Researcher: The surface this minibinder covers on FMN reductase (NADH) NtaB runs from a patch of strands and loops across a helical stretch rich in charged side chains.

The target sequence is: MTGFDPIEHPRDFRAALGRFATGVTVITATAHPGPVGITANSFASVSLDPPLVLWSPAKSSSRFDLFAGAEHYAIHVLDSHQREICDGFTRAKDAFDALDWAPGAQGVPLIEGCLARFECRREAVHDAGDHAIIVGRVTRAAFRDGTPLLFQGGRFVSIRG

The starting binder, 91 residues long, is: GESSSSYNSYGMMSEEEAEEDYKSKSLPELFNELVDNFEGLTPDQVRSASKFFLRRHLRRKGFSKEETYAIAAYLLPAFLKAVYKELKKRQ

This is the structural model for those sequences.
């Protein structure tokens, strides 16, 4: 394994990051004039006590200000059958116009059929170069049995279950 | 969003890349991609994903939310028939 300078080799850095398999999430919030969502694979656990999670939106995203400013939001861990939901919120913040949804506590839009859901209050926003890290305190959580939607190496992958 | 050098998610398409990818594809191509994702899904899951796809496509064509829901409901039975014909063909 040969090392490289990530500044000099940005494509190789992207490839190296892609070696780490992730789940896929949709983060939702209430914004003006209506509900918004964003697909991300930067979700990570942080703490059990207090219950904290994080995710990292890009500052260049048209949705950055909406999510960095959202006091309440929900993180949905997608099930393997929810590829269309993943694609919908990758392409548009307002894919809710095509989706039946209901507000949860604090009015946060909730998506059905996900593998797990974390309703969060924003704890902190940390500057992290071309991204921010948004830490959330989980005020309500839910989960069910199922198989996760997975992403690795620039593509969606499966596990044998 | 943007070029391949920046993302909302590591390794995933940006908003801009996803929009260009969608616009570059014909409806038959989008249909085939949709059906590719349906292996192993229950009928209810297939129906739900198909309904979301139709509604999203109509919204992108400029239909109102009310028009989108009405038109998608009208089209869904024939669309599902095409989906299951394609799934059977791939067995």
């Amino acid at each position: 394994m040969t090392g490289f300078d990530p500044i000099e080799h940005p494509r190789d850095f992207r490839a190296a990051l892609g070696r780490f398999a992730t789940g896929v999430t949709v983060i939702t919030a209430t914004a003006h004039p209506g509900p918004v969502g964003i697909t991300a694979n930067s979700f990570a656990s942080v703490s059990l006590d207090p219950p904290l999670v994080l995710w990292s939106p890009a500052k260049s995203s048209s949705r950055f200000d909406l999510f960095a400013g959202a006091e309440h939001y929900a993180i949905h861990v997608l099930d393997s059958h929810q590829r269309e939901i993943c694609d919908g919120f990758t392409r548009a913040k307002d894919a809710f116009d095509a989706l039946d949804w209901a507000p949860g506590a604090q009015g946060v839009p909730l998506i059905e059929g996900c593998l797990a859901r974390f309703e969060c209050r924003r704890e902190a926003v940390h500057d992290a170069g071309d991204h921010a890290i948004i830490v959330g305190r989980v005020t309500r959580a839910a989960f069910r049995d199922g198989t996760p939607l997975l992403f690795q190496g620039g593509r969606f992958v499966s596990i044998r279950g | 969003g943007e070029s391949s050098s920046s993302y909302n998610s590591y390794g995933m398409m940006s908003e801009e890349e996803a929009e260009e990818d969608y616009k570059s594809k014909s409806l038959p191509e989008l249909f085939n991609e949709l059906v590719d994702n349906f292996e192993g899904l229950t009928p209810d899951q297939v129906r739900s994903a198909s309904k979301f796809f139709l509604r999203r496509h109509l919204r992108r064509k400029g239909f109102s939310k009310e028009e989108t829901y009405a038109i998608a409901a009208y089209l869904l039975p024939a669309f599902l028939k095409a989906v299951y014909k394609e799934l059977k063909k791939r067995q």

How should I read its variants?

Modeller: Every structure here is predicted, and every statement about binding is inferred from those structures, with nothing measured. Each step is compared with the parent, the best design up to that point.

Researcher: What does E2K do to the binder?

Modeller: It is predicted to be harmless, and the start remains the parent. Neither glutamate nor lysine holds a contact with the target from this loop, which probably explains why reversing the charge is tolerated.

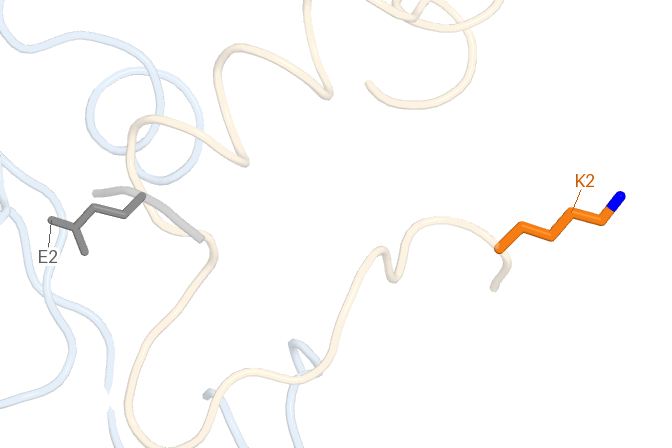
E2K, with the old binder laid onto the new pose, the old side chain gray and the new orange; target residues, blue in close-ups, are too distant to appear. The close-ups each come from a single predicted structure, whose polar contacts are dashed; the text follows the consensus of the predictions, so the two can differ.

Researcher: And R59P, in helix 3?

Modeller: Predicted binding is weaker, so arginine stays. It lies against target D97 and forms a salt bridge with it, whereas the proline variant cannot be placed reliably. Proline removes the charge and may also disrupt the helix.

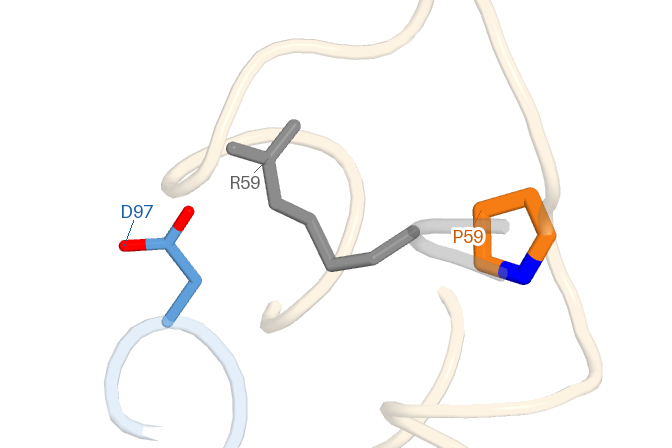
R59P near target D97, with the variant laid onto the parent's pose.

Researcher: How does L41A fare?

Modeller: Predicted affinity is much higher, and this becomes the parent. Leucine rests against target H81; alanine keeps that contact and adds a backbone hydrogen bond to it, as does nearby binder E39. The smaller side chain may let this loop settle closer to the histidine.

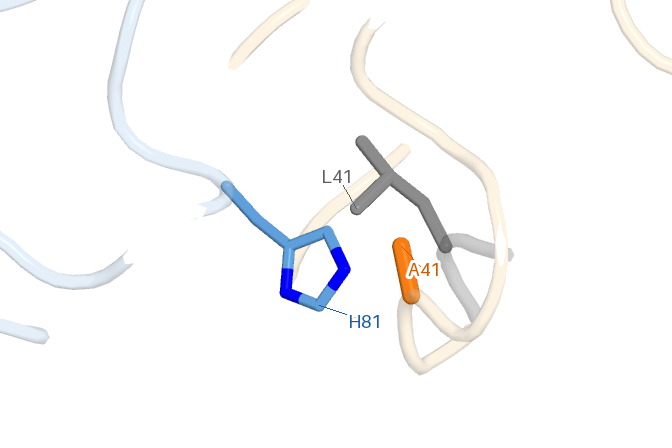
L41A beside target H81.

Researcher: What about N37S, in helix 2?

Modeller: The calculation disfavors it, and it is dropped. Asparagine packs against target R83, while serine only grazes target S80, H81 and R83. Serine is probably too short to fill the space.

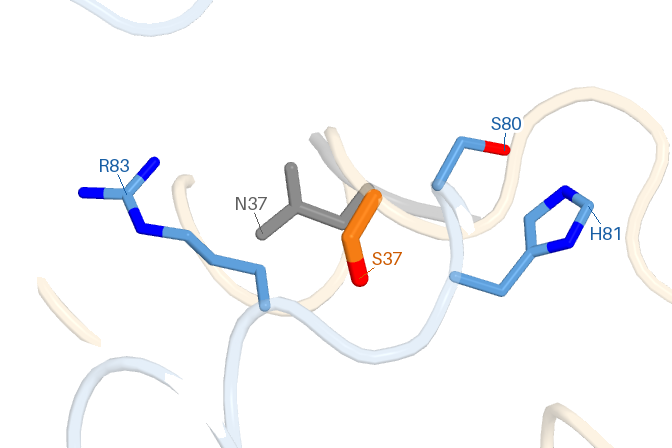
N37S with target S80, H81 and R83.

Researcher: What happens with E39N?

Modeller: Predicted affinity is about the same, so the parent stands. Both loop residues hydrogen-bond to target H81 through the backbone, which asparagine offers just as glutamate does.

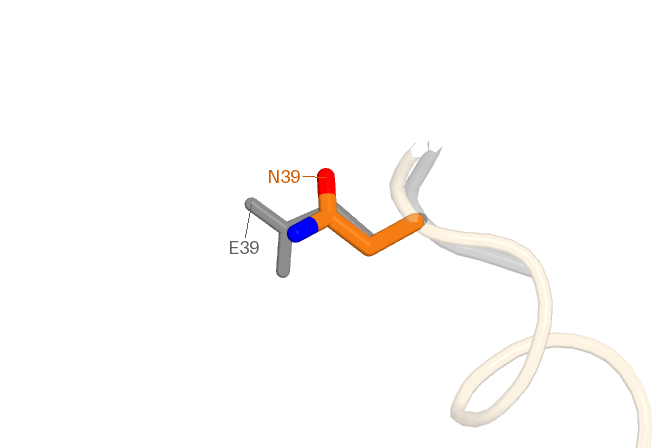
E39N, with no target residue near enough to draw.

Researcher: And Y7F, in the N-terminal loop?

Modeller: Predicted binding hardly changes, and tyrosine is retained. It hydrogen-bonds to target R83 and touches target F151, G154 and F156; phenylalanine, lacking the hydroxyl, lies against target R14 instead. Neither placement appears essential.

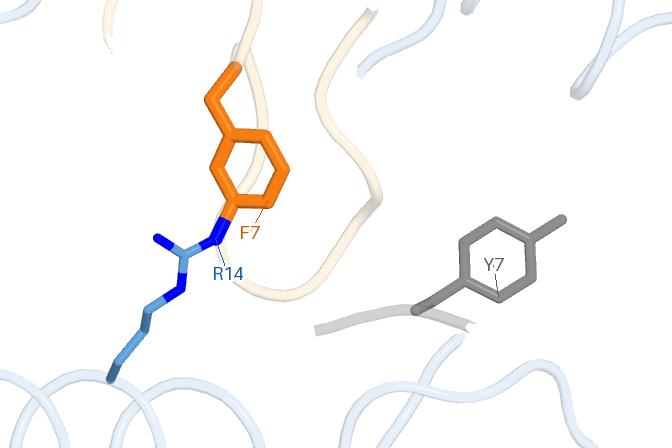
Y7F and target R14, with the old binder laid onto the new pose.

Researcher: What comes of F38L, in helix 2?

Modeller: This variant is more likely to bind, by the model, and becomes the parent. Either residue only brushes target H81, so the direct contacts do not explain it. Binder Q45 gains a hydrogen bond to target D79, suggesting an indirect benefit, though the N-terminal loop loses some packing.

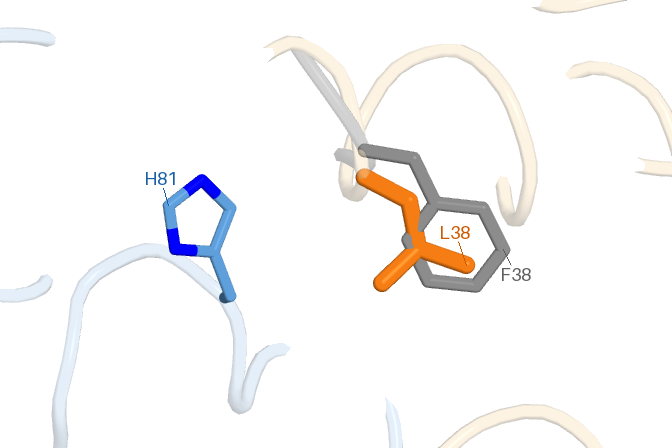
F38L near target H81.

Researcher: How about L34K, on the same helix?

Modeller: Predicted binding is far weaker, and leucine stays. It packs against target E84. Lysine does too, and even adds salt bridges to target E84 and D87, so the contacts alone do not account for the loss. Perhaps those bridges cannot repay the cost of partly burying a charge.

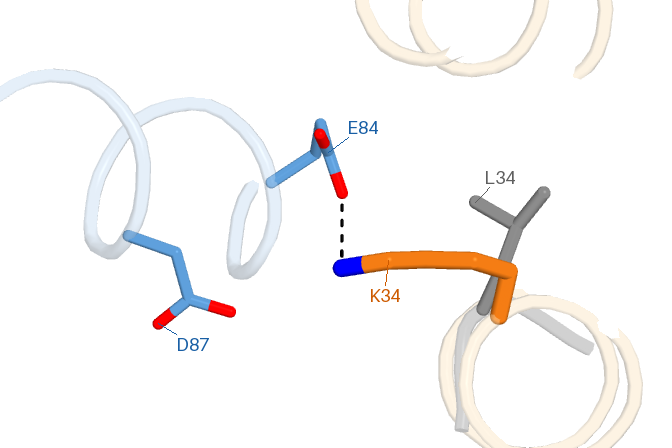
L34K with target E84 and D87.

Researcher: What do Y10S, N37S and R55H do together?

Modeller: They lower predicted affinity and are not kept. Binder position 10 trades packing on target L17 for a hydrogen bond to target N41, while S37 still touches target R83. Histidine keeps arginine's contact with target A98 but loses its salt bridge to target D100. N37S was disfavored alone, but this step cannot apportion the loss.

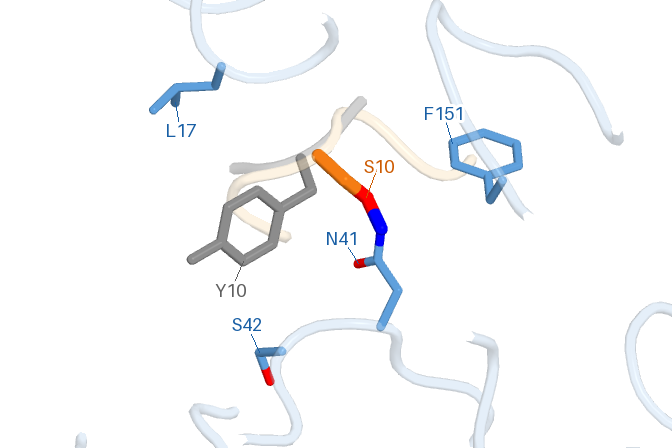
Y10S with target L17, N41, S42 and F151.

Researcher: And E19D with L34V and F53L?

Modeller: The set is predicted to be very harmful and is discarded. Binder position 19 grazes target R91 either way. V34 loses leucine's packing against target E84, and L53 loses phenylalanine's faint touch there. The pose shifts, and binder A41 loses its hydrogen bond to target H81. Smaller nonpolar side chains may support the helices less well, though no single change is isolated.

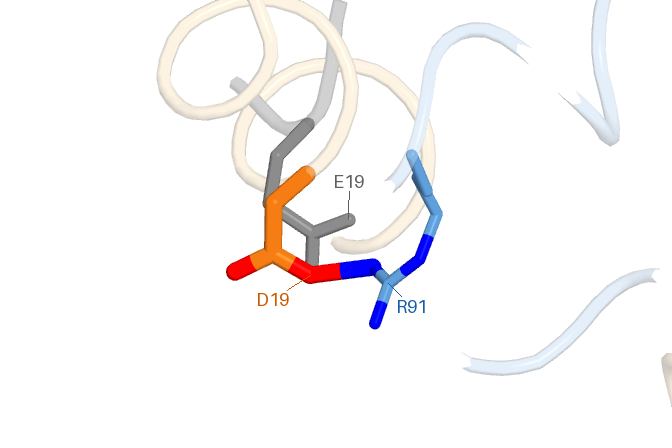
E19D near target R91.

Researcher: What about S9T, R60Q and Y69R?

Modeller: The calculation rates them about level with the parent, which stays. T9 gains a hydrogen bond to target H131, and Q60 replaces a close approach of positive charges with a hydrogen bond to target R91. In helix 4, R69 keeps tyrosine's hydrogen bonds to the backbone of target D97 and L99, exchanging packing on target D97 and A98 for a salt bridge to target D100. The effects may be small or may cancel.

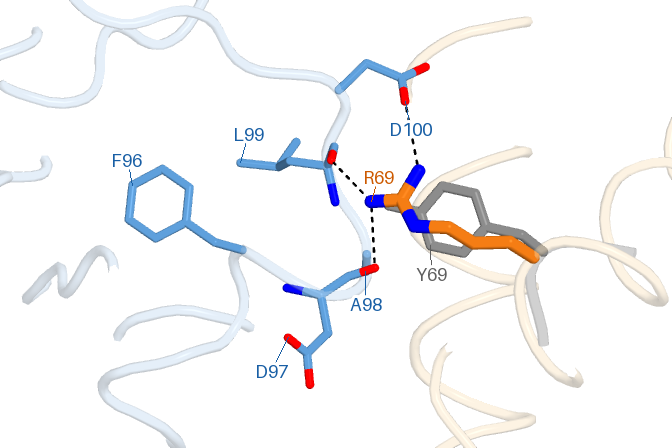
Y69R with target F96, D97, A98, L99 and D100.

Researcher: How does D21E, in helix 1, compare?

Modeller: It leaves predicted affinity essentially unchanged and is not carried forward. Neither acid keeps a contact with the target in this background, so the extra length seems to matter little.

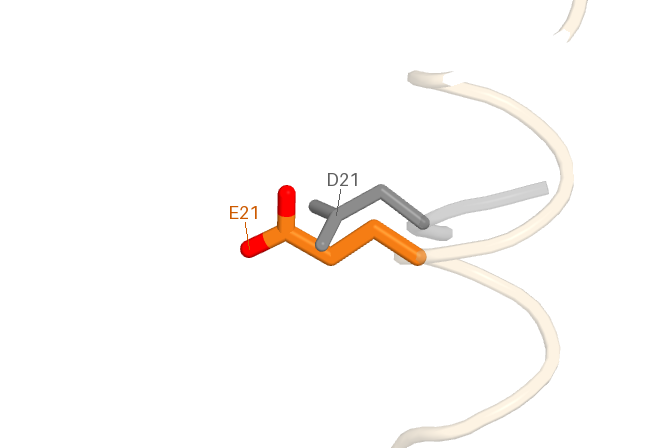
D21E, with no target residue within drawing range.

Researcher: And Q45S, in helix 3?

Modeller: By the model, it is less likely to bind, so glutamine stays. Glutamine hydrogen-bonds to target D79 and H81 and packs against the histidine. Serine merely skims target H81, presumably lacking the reach for those bonds.

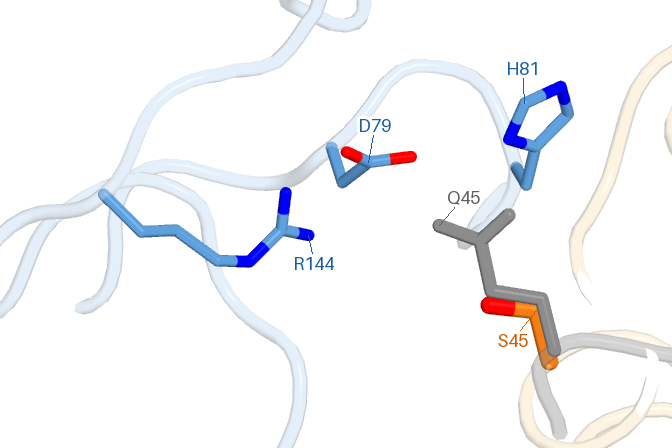
Q45S with target D79, H81 and R144.

Researcher: What does Q45I do there?

Modeller: Predicted binding weakens again, and the parent stands. Isoleucine makes only glancing contact with target H81 and R144, and its side chain cannot hydrogen-bond. Together with serine, it suggests that this position needs both length and a polar tip.

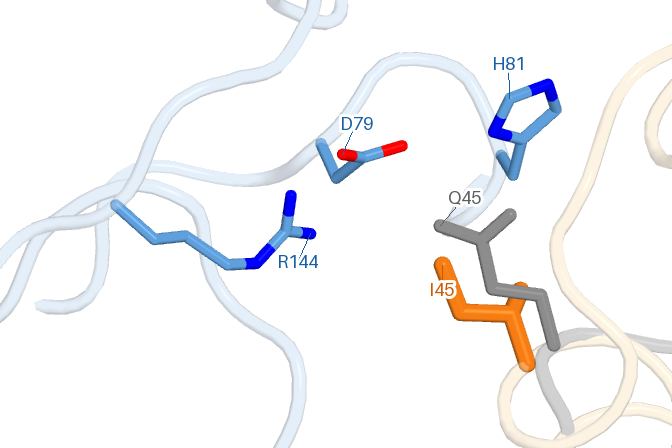
Q45I with target D79, H81 and R144.

Researcher: How about Y10T?

Modeller: It is predicted to be harmless, but is not adopted. Tyrosine's packing against target L17 gives way to a backbone hydrogen bond to target N41, so the ring appears dispensable in this loop.

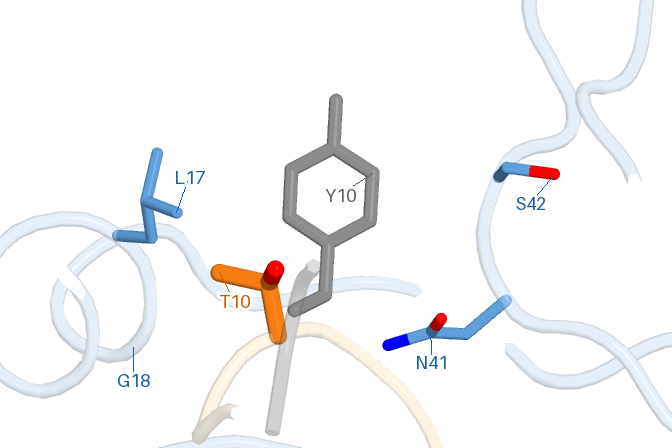
Y10T with target L17, G18, N41 and S42.

Researcher: What about S9T, R56Y and Y69R?

Modeller: Predicted binding is stronger, and all three enter the parent. In helix 3, R56 touches target G88 but holds its positive charge near target R91. Tyrosine removes that charge and lies against target G88, R91, D94 and A95. T9 only grazes target L17, and R69 again bridges to target D100. Since S9T and Y69R gave no net gain alongside R60Q, R56Y is the likeliest contributor, though it never appears alone.

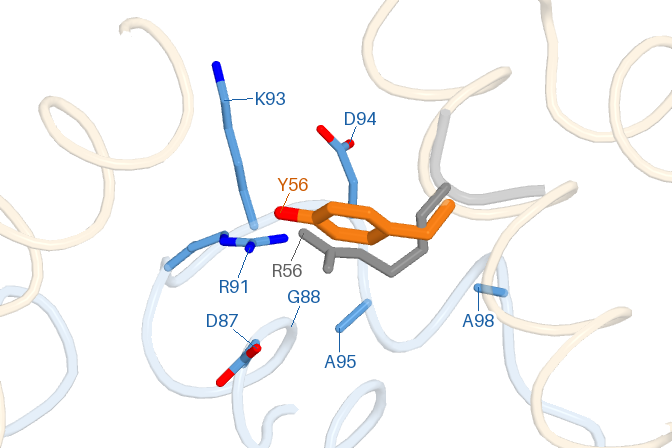
R56Y among target residues including G88, R91, D94 and A95.

Researcher: And A18Q with N37Y and K65T?

Modeller: Predicted affinity is far lower, and none is kept. Binder position 18 still packs against target T90 and R91, and position 37 against target R83. T65 has a hydrogen bond to target D97 where lysine had a salt bridge. The lost charge pair or crowding by the larger residues could be responsible, but these cannot be separated.

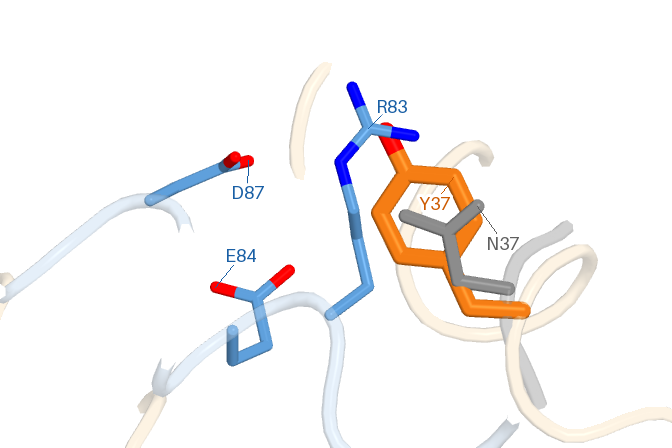
N37Y with target R83, E84 and D87.

Researcher: Which design is best overall?

Modeller: The one carrying S9T, F38L, L41A, R56Y and Y69R. Its predicted affinity is far higher than the start's, and its interface is modelled with confidence.

Its sequence is: GESSSSYNTYGMMSEEEAEEDYKSKSLPELFNELVDNLEGATPDQVRSASKFFLRYHLRRKGFSKEETRAIAAYLLPAFLKAVYKELKKRQ

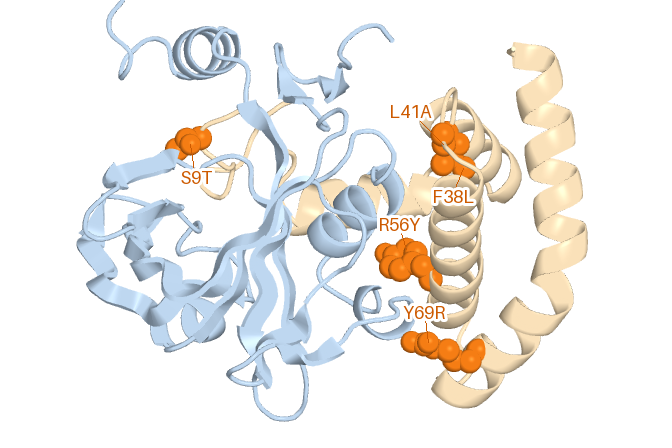
The final complex, with the target pale blue, the binder pale orange and side chains that differ from the start as orange spheres.

Researcher: What does this target want from a binder?

Modeller: Around target H81, the predictions favor a small residue at binder position 41, backbone hydrogen bonds from that loop, and a glutamine at 45 that also reaches target D79. On binder helix 2, they prefer leucine at 34 against target E84, asparagine at 37 against target R83, and leucine over phenylalanine at 38.

In the best model, binder F52 and Y56 lay aromatic rings on the target's helical stretch, and binder M12 sits against target F151 and F156, although positions 12 and 52 are never varied. Positive side chains at binder positions 51, 55, 59, 60, 65 and 69 pair with the acidic patch of target D94, D97 and D100. Binder positions 2, 7, 10, 21 and 39 tolerate the single changes tried.

The predictions argue against proline at binder position 59, lysine at 34, serine at 37, and a short or nonpolar residue at 45. They do not reward every added salt bridge, so a charge should suit its surroundings as well as its partner.